User: The target is a bacterial two-component system response regulator.

Target sequence: MHMPEAFPAILVLDDEERVRELLIDYLSEFDEFELRGAGSGEEALEQLKERPALLSVVDMRLPGMDGADFIESATAARLCHHFIIHTGSVDFSVSRPLKDLGLTQEDVFYKPADAARMLERIRVLIKGEGG

Starting minibinder: SRRALVNEINRLYVDYTNEYKRLRAEAEARGDYGRVERLERAFKEFFDRYYEFMKAVRAGGDLEDLAAKLWELAAEL

Predicted structure:
């Protein structure tokens, strides 16, 4: 019998290292999460294949695989089921394919987001899984 | 307190960037590219100081001089 750790894993996907580090550092202060980071959608998928994550914070504009493709791929492979969108696009709205995956505008945070508000949404999504 | 200061600076960062985005969009729509460039430089300096502030938070370092600089930069926008 093993004693599993209770910390849900969160992957932060953003090609801008400083933006990624800022969010990871903020969330790490609460001792509630296992934080991971990736600089590309391809790297993120490789990490998730080794160990799935409960939630990903996704930059929609990425070099190579874009954020929408990442979300669709990770969902189809059952590697991650919750997503928060962290976008620099002021006109971004959730597309029909992403709505079909369960995303709503409540999951969208425009850069630079208030990390405290993002934390609140993360907690809601993760509590829904536990409860 | 330290947590309250961090929350204040995080709110300032959001407010600064929302204001910056509005001003930049207005300048760009008017074709005032000199103002666009000045706004981008101001944002870069603010973000660099904010990044330093958050690194200091994690390291347990002094925050007050960095916070004061961030308030000064925000007032200049």
């Amino acid at each position: 019998m093993h004693m599993p750790e209770a910390f849900p894993a969160i992957l932060v996907l953003d090609d801008e290292e400083r933006v990624r580090e800022l969010l990871i550092d903020y969330l790490s202060e609460f001792d509630e999460f296992e934080l991971r980071g990736a600089g590309s959608g391809e790297e993120a998928l490789e990490q998730l294949k080794e160990r799935p994550a409960l939630l990903s914070v996704v930059d929609m504009r990425l070099p190579g695989m874009d954020g929408a493709d990442f979300i669709e791929s990770a969902t189809a492979a059952r590697l991650c089921h919750h997503f928060i969108i962290h976008t620099g696009s002021v006109d971004f709205s959730v597309s029909r394919p992403l709505k079909d995956l369960g995303l709503t505008q409540e999951d969208v945070f425009y850069k630079p987001a208030d990390a405290a508000r993002m934390l609140e949404r993360i907690r809601v999504l993760i509590k829904g899984e536990g409860g | 307190s330290r947590r309250a200061l961090v929350n204040e600076i995080n709110r300032l960062y959001v407010d600064y960037t929302n204001e910056y985005k509005r001003l930049r969009a207005e300048a760009e729509a008017r074709g005032d590219y000199g103002r666009v460039e000045r706004l981008e430089r101001a944002f870069k300096e603010f973000f660099d100081r904010y990044y330093e502030f958050m690194k200091a938070v994690r390291a347990g370092g002094d925050l007050e001089d960095l916070a004061a600089k961030l308030w000064e930069l925000a007032a200049e926008l």

All structures and outcomes here are computed, not measured by experiment.

Round 1 makes Y51W and M54Y in binder helix 2. Is this variant worth pursuing for binding?

Expert: The starting design has no reliable placement on the target, so its contacts are unknown. The variant is predicted to bind worse, so no. Its larger aromatic side chains leave the placement unresolved, and no contacts explain the loss.

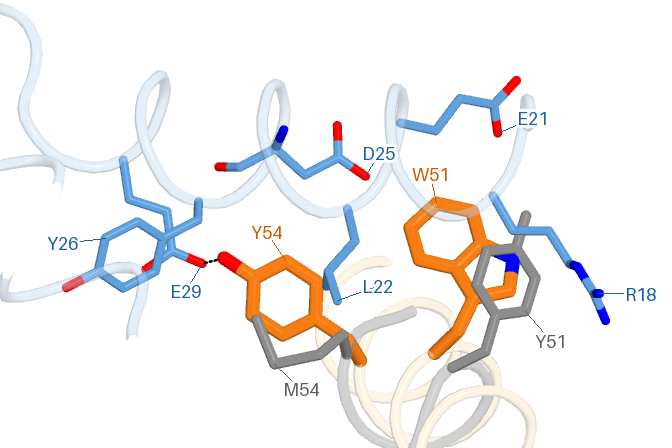
Y51W and M54Y near target R18, E21, L22, D25 and Y26, with old side chains gray, new ones orange and target residues blue. Throughout, dashed lines are the polar contacts of just the one model drawn; the text goes by what most predictions agree on, which may be fewer bonds.

User: Round 2 pairs R3H in helix 1 with M54E. Does that favour binding or disfavour it?

Expert: Disfavours it, in the prediction. Both mutations shift the binder's charge toward negative, but the pose remains uncertain and their effects cannot be separated.

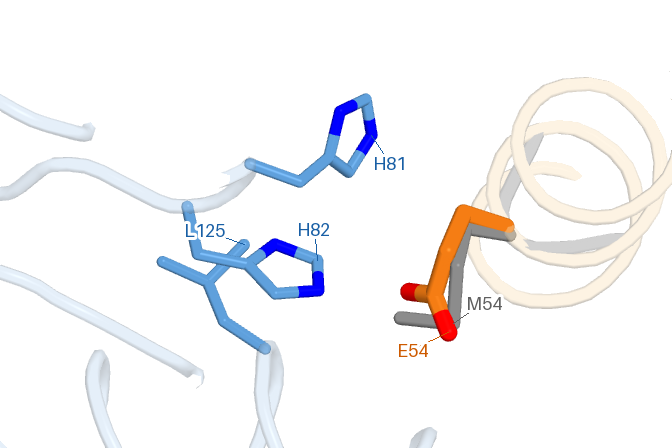
M54E near target H81, H82 and L125, with the old binder overlaid on the new pose.

User: Good or bad for binding: round 3's R58N, in helix 2?

Expert: Predicted to be bad, so the starting design remains the incumbent. A long, positive side chain becomes short and neutral, but without a trustworthy pose the cause is unclear.

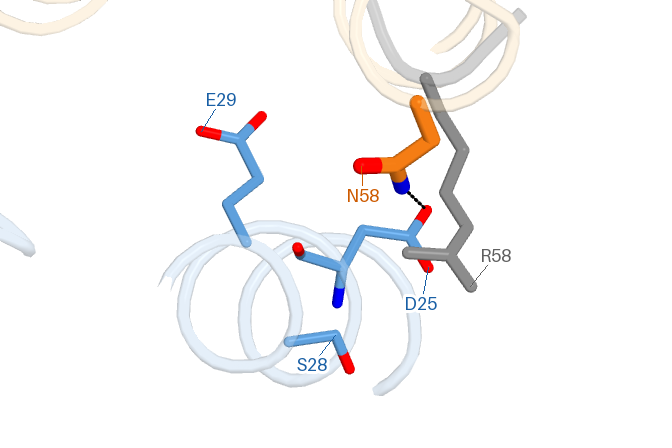
R58N beside target D25, S28 and E29.

User: Can you tell me whether round 4's V6I, in helix 1, improves or worsens binding?

Expert: It improves predicted binding and becomes the incumbent, now with a pose clear enough to read. I6 itself makes no consistent target contact. Isoleucine suits helices better than valine, so the benefit may be indirect.

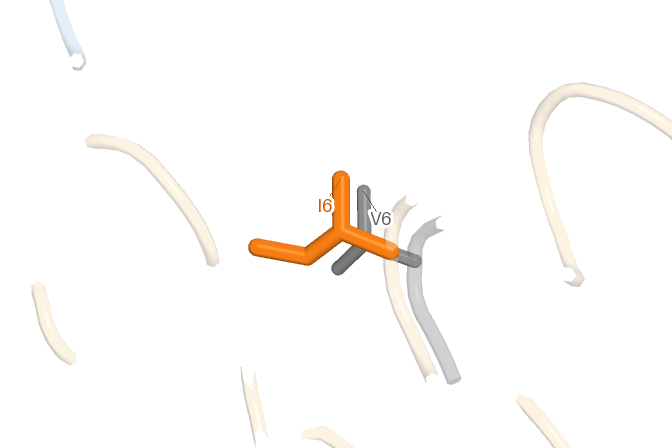
V6I, with no target residue near enough to draw.

User: Round 5 tries R3Y, where the arginine rests against target F30. Is it worth pursuing?

Expert: No, it is expected to bind far worse, and the pose becomes uncertain. A rigid ring may not fit where a flexible chain does.

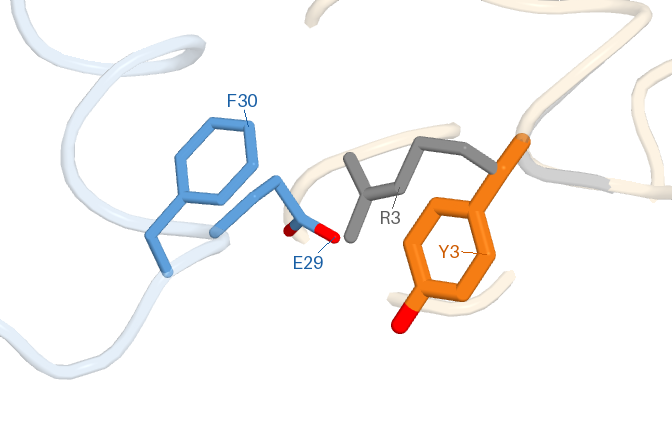
R3Y overlaid on the earlier pose, near target E29 and F30.

User: In helix 1, V14 touches target P112. Does round 6's V14L favour binding or disfavour it?

Expert: Strongly disfavours it, as modelled, leaving no dependable placement. Leucine is also hydrophobic, but may reach too far for this spot against the target's loop.

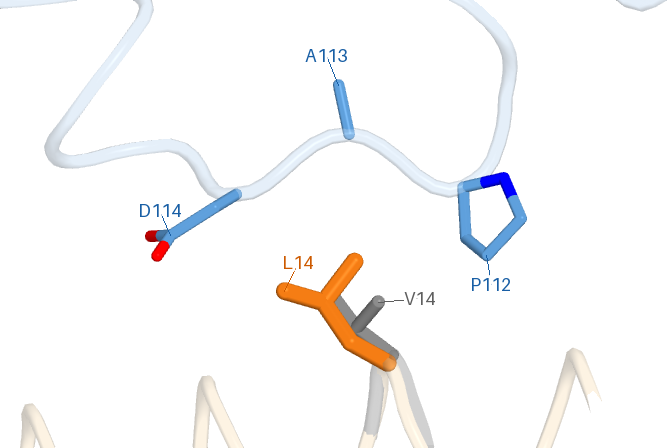
V14L overlaid on the earlier pose, near target P112, A113 and D114.

User: Y51 lies against target R18, E21 and L22, and hydrogen-bonds to that glutamate. Good or bad in round 7: Y51W alone?

Expert: Bad, by prediction, with no settled pose. Tryptophan is bulkier and lacks the hydroxyl, which could disturb both the fit and the hydrogen bond.

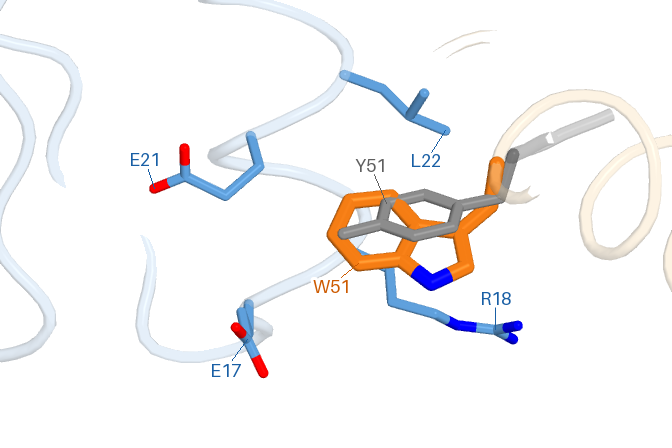
Y51W among target E17, R18, E21 and L22.

User: Round 8 makes V57S in helix 2, where valine meets target E29. Does it improve or worsen binding?

Expert: It greatly worsens predicted binding, and the contacts become unreadable. Small, polar serine probably covers the glutamate's carbon chain less well.

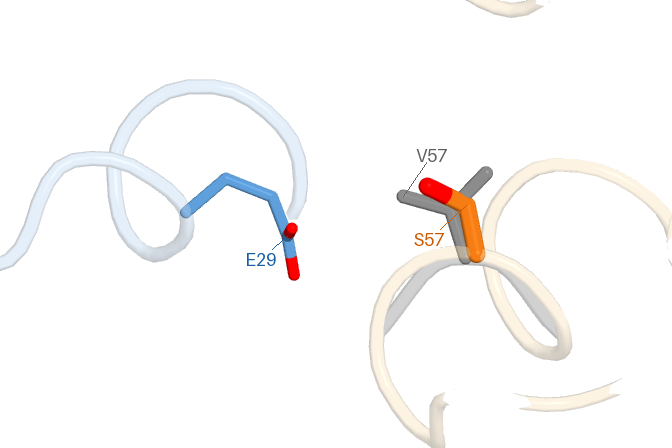
V57S overlaid on the earlier pose, beside target E29.

User: Round 9 combines R3I, at the contact with target F30, and Y51F, at the hydrogen bond to target E21. Is the pair worth pursuing?

Expert: No, computed binding is far worse and the placement unclear. Phenylalanine cannot make that bond, but branched isoleucine might also fit poorly; neither is tested alone.

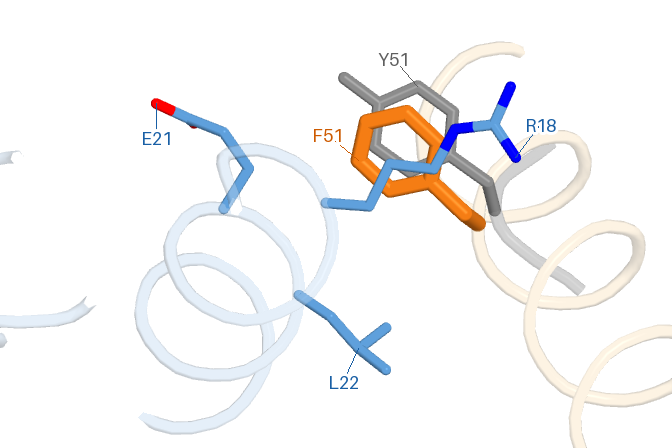
Y51F near target R18, E21 and L22.

User: N18 in helix 1 touches target P112, and F47 in helix 2 touches target R18 and L22. Does round 10, N18Q with F47L, favour binding or disfavour it?

Expert: The prediction heavily disfavours it and offers no firm pose. The longer amide, the lost aromatic ring or both could be responsible.

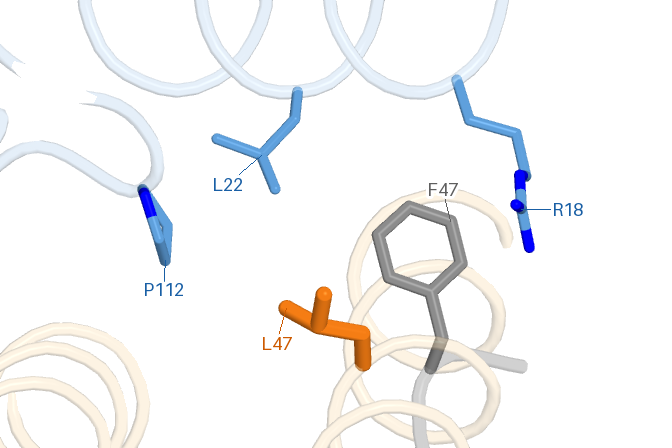
F47L near target R18, L22 and P112.

User: N10, in helix 1, only grazes target Y26. Good or bad in round 11: N10D?

Expert: Very bad for modelled binding, with the pose unresolved. The shape hardly changes, which suggests that a negative charge is unwelcome facing this acidic target.

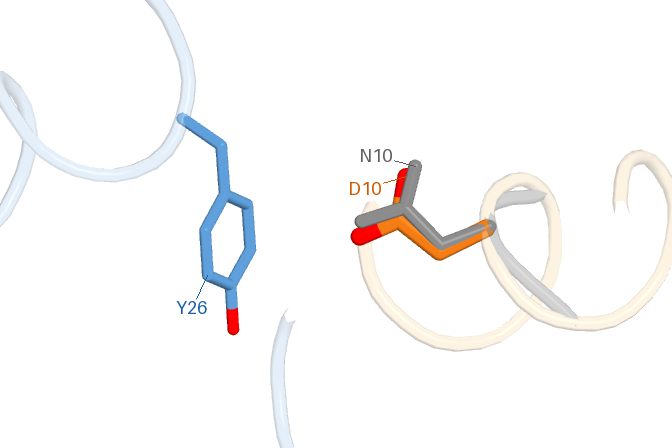
N10D overlaid on the earlier pose, beside target Y26.

User: M54 nestles against target L22, D25 and Y26. Can you tell me whether round 12's M54I improves or worsens binding?

Expert: It is predicted to worsen it sharply, leaving no clear placement. Shorter, branched isoleucine probably cannot follow the target helix as methionine does.

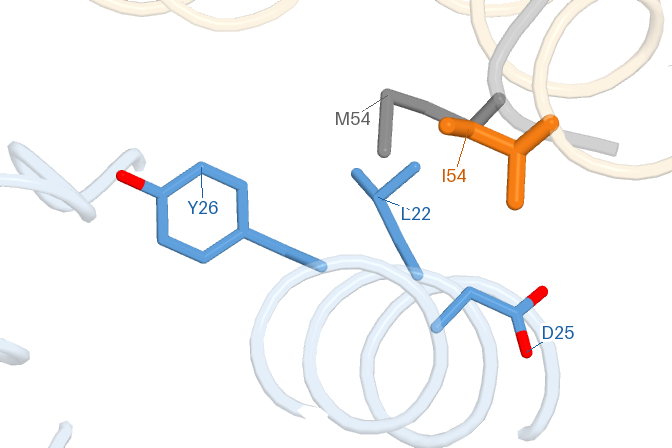
M54I near target L22, D25 and Y26.

User: Round 13 tries V14R, again at the contact with target P112. Is it worth pursuing?

Expert: No, expected binding is far worse, and no reliable salt bridge to nearby target D114 emerges from the uncertain pose. Together with V14L, this suggests the position needs a compact side chain.

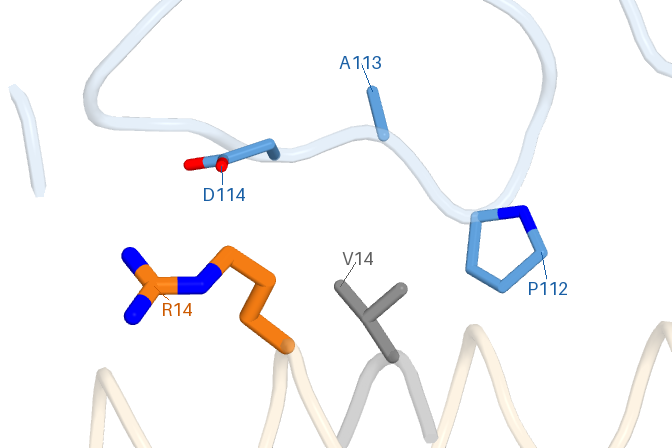
V14R near target P112, A113 and D114.

User: Round 14's F47Q replaces the ring lying on target R18 and L22. Does it favour binding or disfavour it?

Expert: Disfavours it greatly in the prediction, and the pose is doubtful. Both replacements tried here lack a broad aromatic face, which may be what this patch needs.

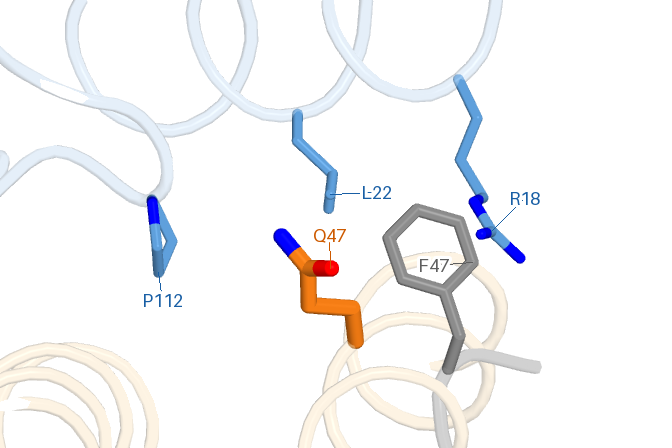
F47Q near target R18, L22 and P112.

User: Y50, in helix 2, leans on target L22. Good or bad in round 15: Y50H?

Expert: Very bad, as computed, with no secure placement. Histidine's smaller, more polar ring is probably a poor partner for leucine.

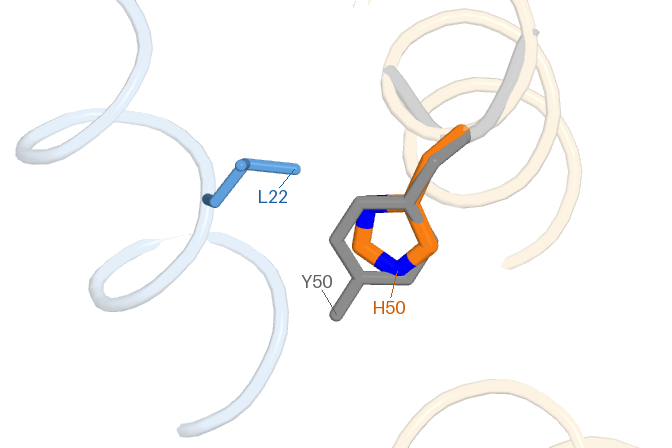
Y50H overlaid on the earlier pose, beside target L22.

User: Round 16 makes R3M and Y33R. R3 touches target F30, while Y33 in helix 2 has no lasting target contact. Does the pair improve or worsen binding?

Expert: It greatly improves predicted binding, and both mutations join V6I in the incumbent. M3 lies against target E29 and F30, while R33 makes no consistent contact. Elsewhere, binder N7 gains a hydrogen bond to target Y26, binder V14 reaches target D114, and binder Y51 loses its packing against target E21.

Methionine is flexible, unbranched and uncharged, so it may suit target F30 better than arginine or the histidine, tyrosine and isoleucine tried earlier. However, R33 could help through helix stability or long-range attraction, so neither mutation earns the credit alone.

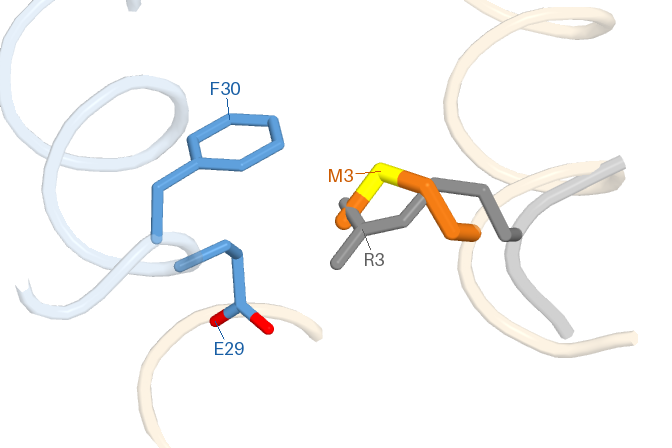
R3M beside target E29 and F30.

User: Round 17 tries Y50F at the contact with target L22. Is it worth pursuing?

Expert: Yes, it is predicted to bind better and becomes the incumbent. F50 keeps that contact, while binder M3 trades target E29 for target Y26. Taken with Y50H, this suggests a nonpolar ring best suits the leucine.

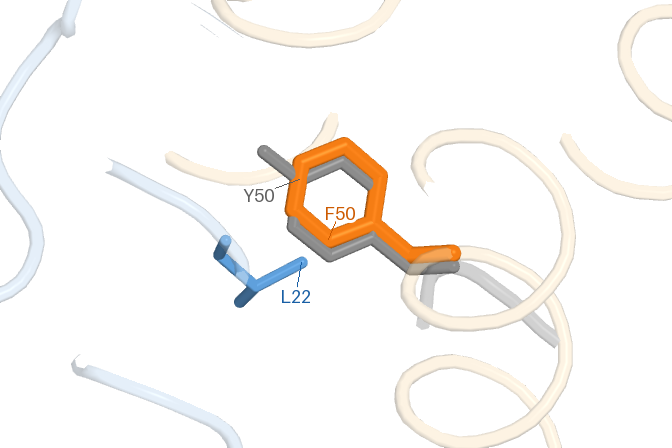
Y50F beside target L22.

User: Binder N10 now brushes target Y26 and A115. Does round 18's N10W favour binding or disfavour it?

Expert: Favours it, as modelled, and the mutation is kept. W10 presses against target L22, Y26 and A115 and hydrogen-bonds to the backbone of target A113, while binder V14 loses contact with target D114. The large indole likely helps by bridging the target's helix and loop, without the charge that aspartate brings.

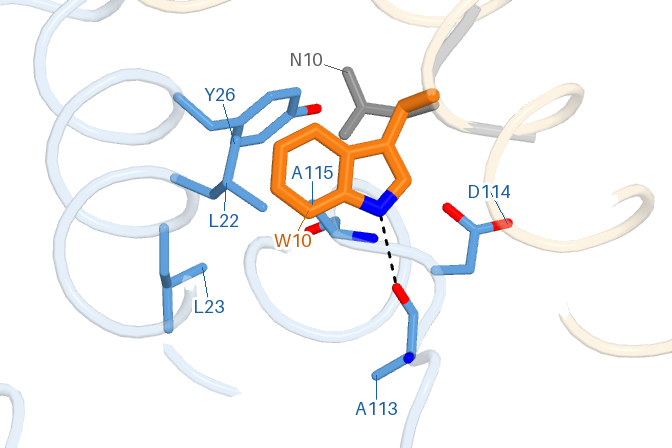
N10W among target L22, Y26, A113 and A115.

User: Which design is best overall?

Expert: The incumbent carrying R3M, V6I, N10W, Y33R and Y50F. It is predicted to bind far better than the start, with a well-defined interface.

Final sequence: SRMALINEIWRLYVDYTNEYKRLRAEAEARGDRGRVERLERAFKEFFDRFYEFMKAVRAGGDLEDLAAKLWELAAEL

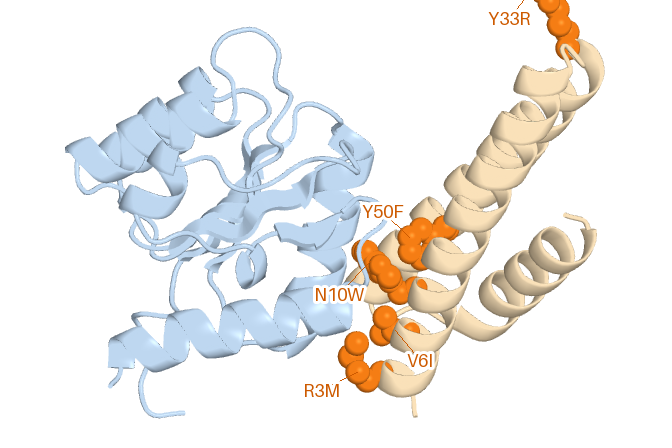
The final complex, with the target pale blue, the binder pale orange and side chains that differ from the start as orange spheres.

User: What does this target want from a binder?

Expert: The predictions favour a hydrophobic centre over target L22, Y26 and F30. The binder supplies it with flexible methionines at 3 and 54, tryptophan at 10 and phenylalanines at 47 and 50. In the final model, binder I6 also meets target Y26 and joins binder V57 against target E29. Binder Y13, V14, T17 and N18 gather around target P112.

Polar contacts surround that centre. Binder N7, K21 and Y51 hydrogen-bond to the target's Y26, K111 backbone and E21, respectively. Salt bridges link binder R11 to target D114, binder D48 to target R18, binder K55 to target E21 and D25, and binder R58 to target D25.

On the binder, the predictions argue against longer side chains at 14, negative charge at 10, rings at 3, branching at 54, and polar replacements at 47, 50 or 57. They also favour keeping tyrosine at 51 and arginine at 58.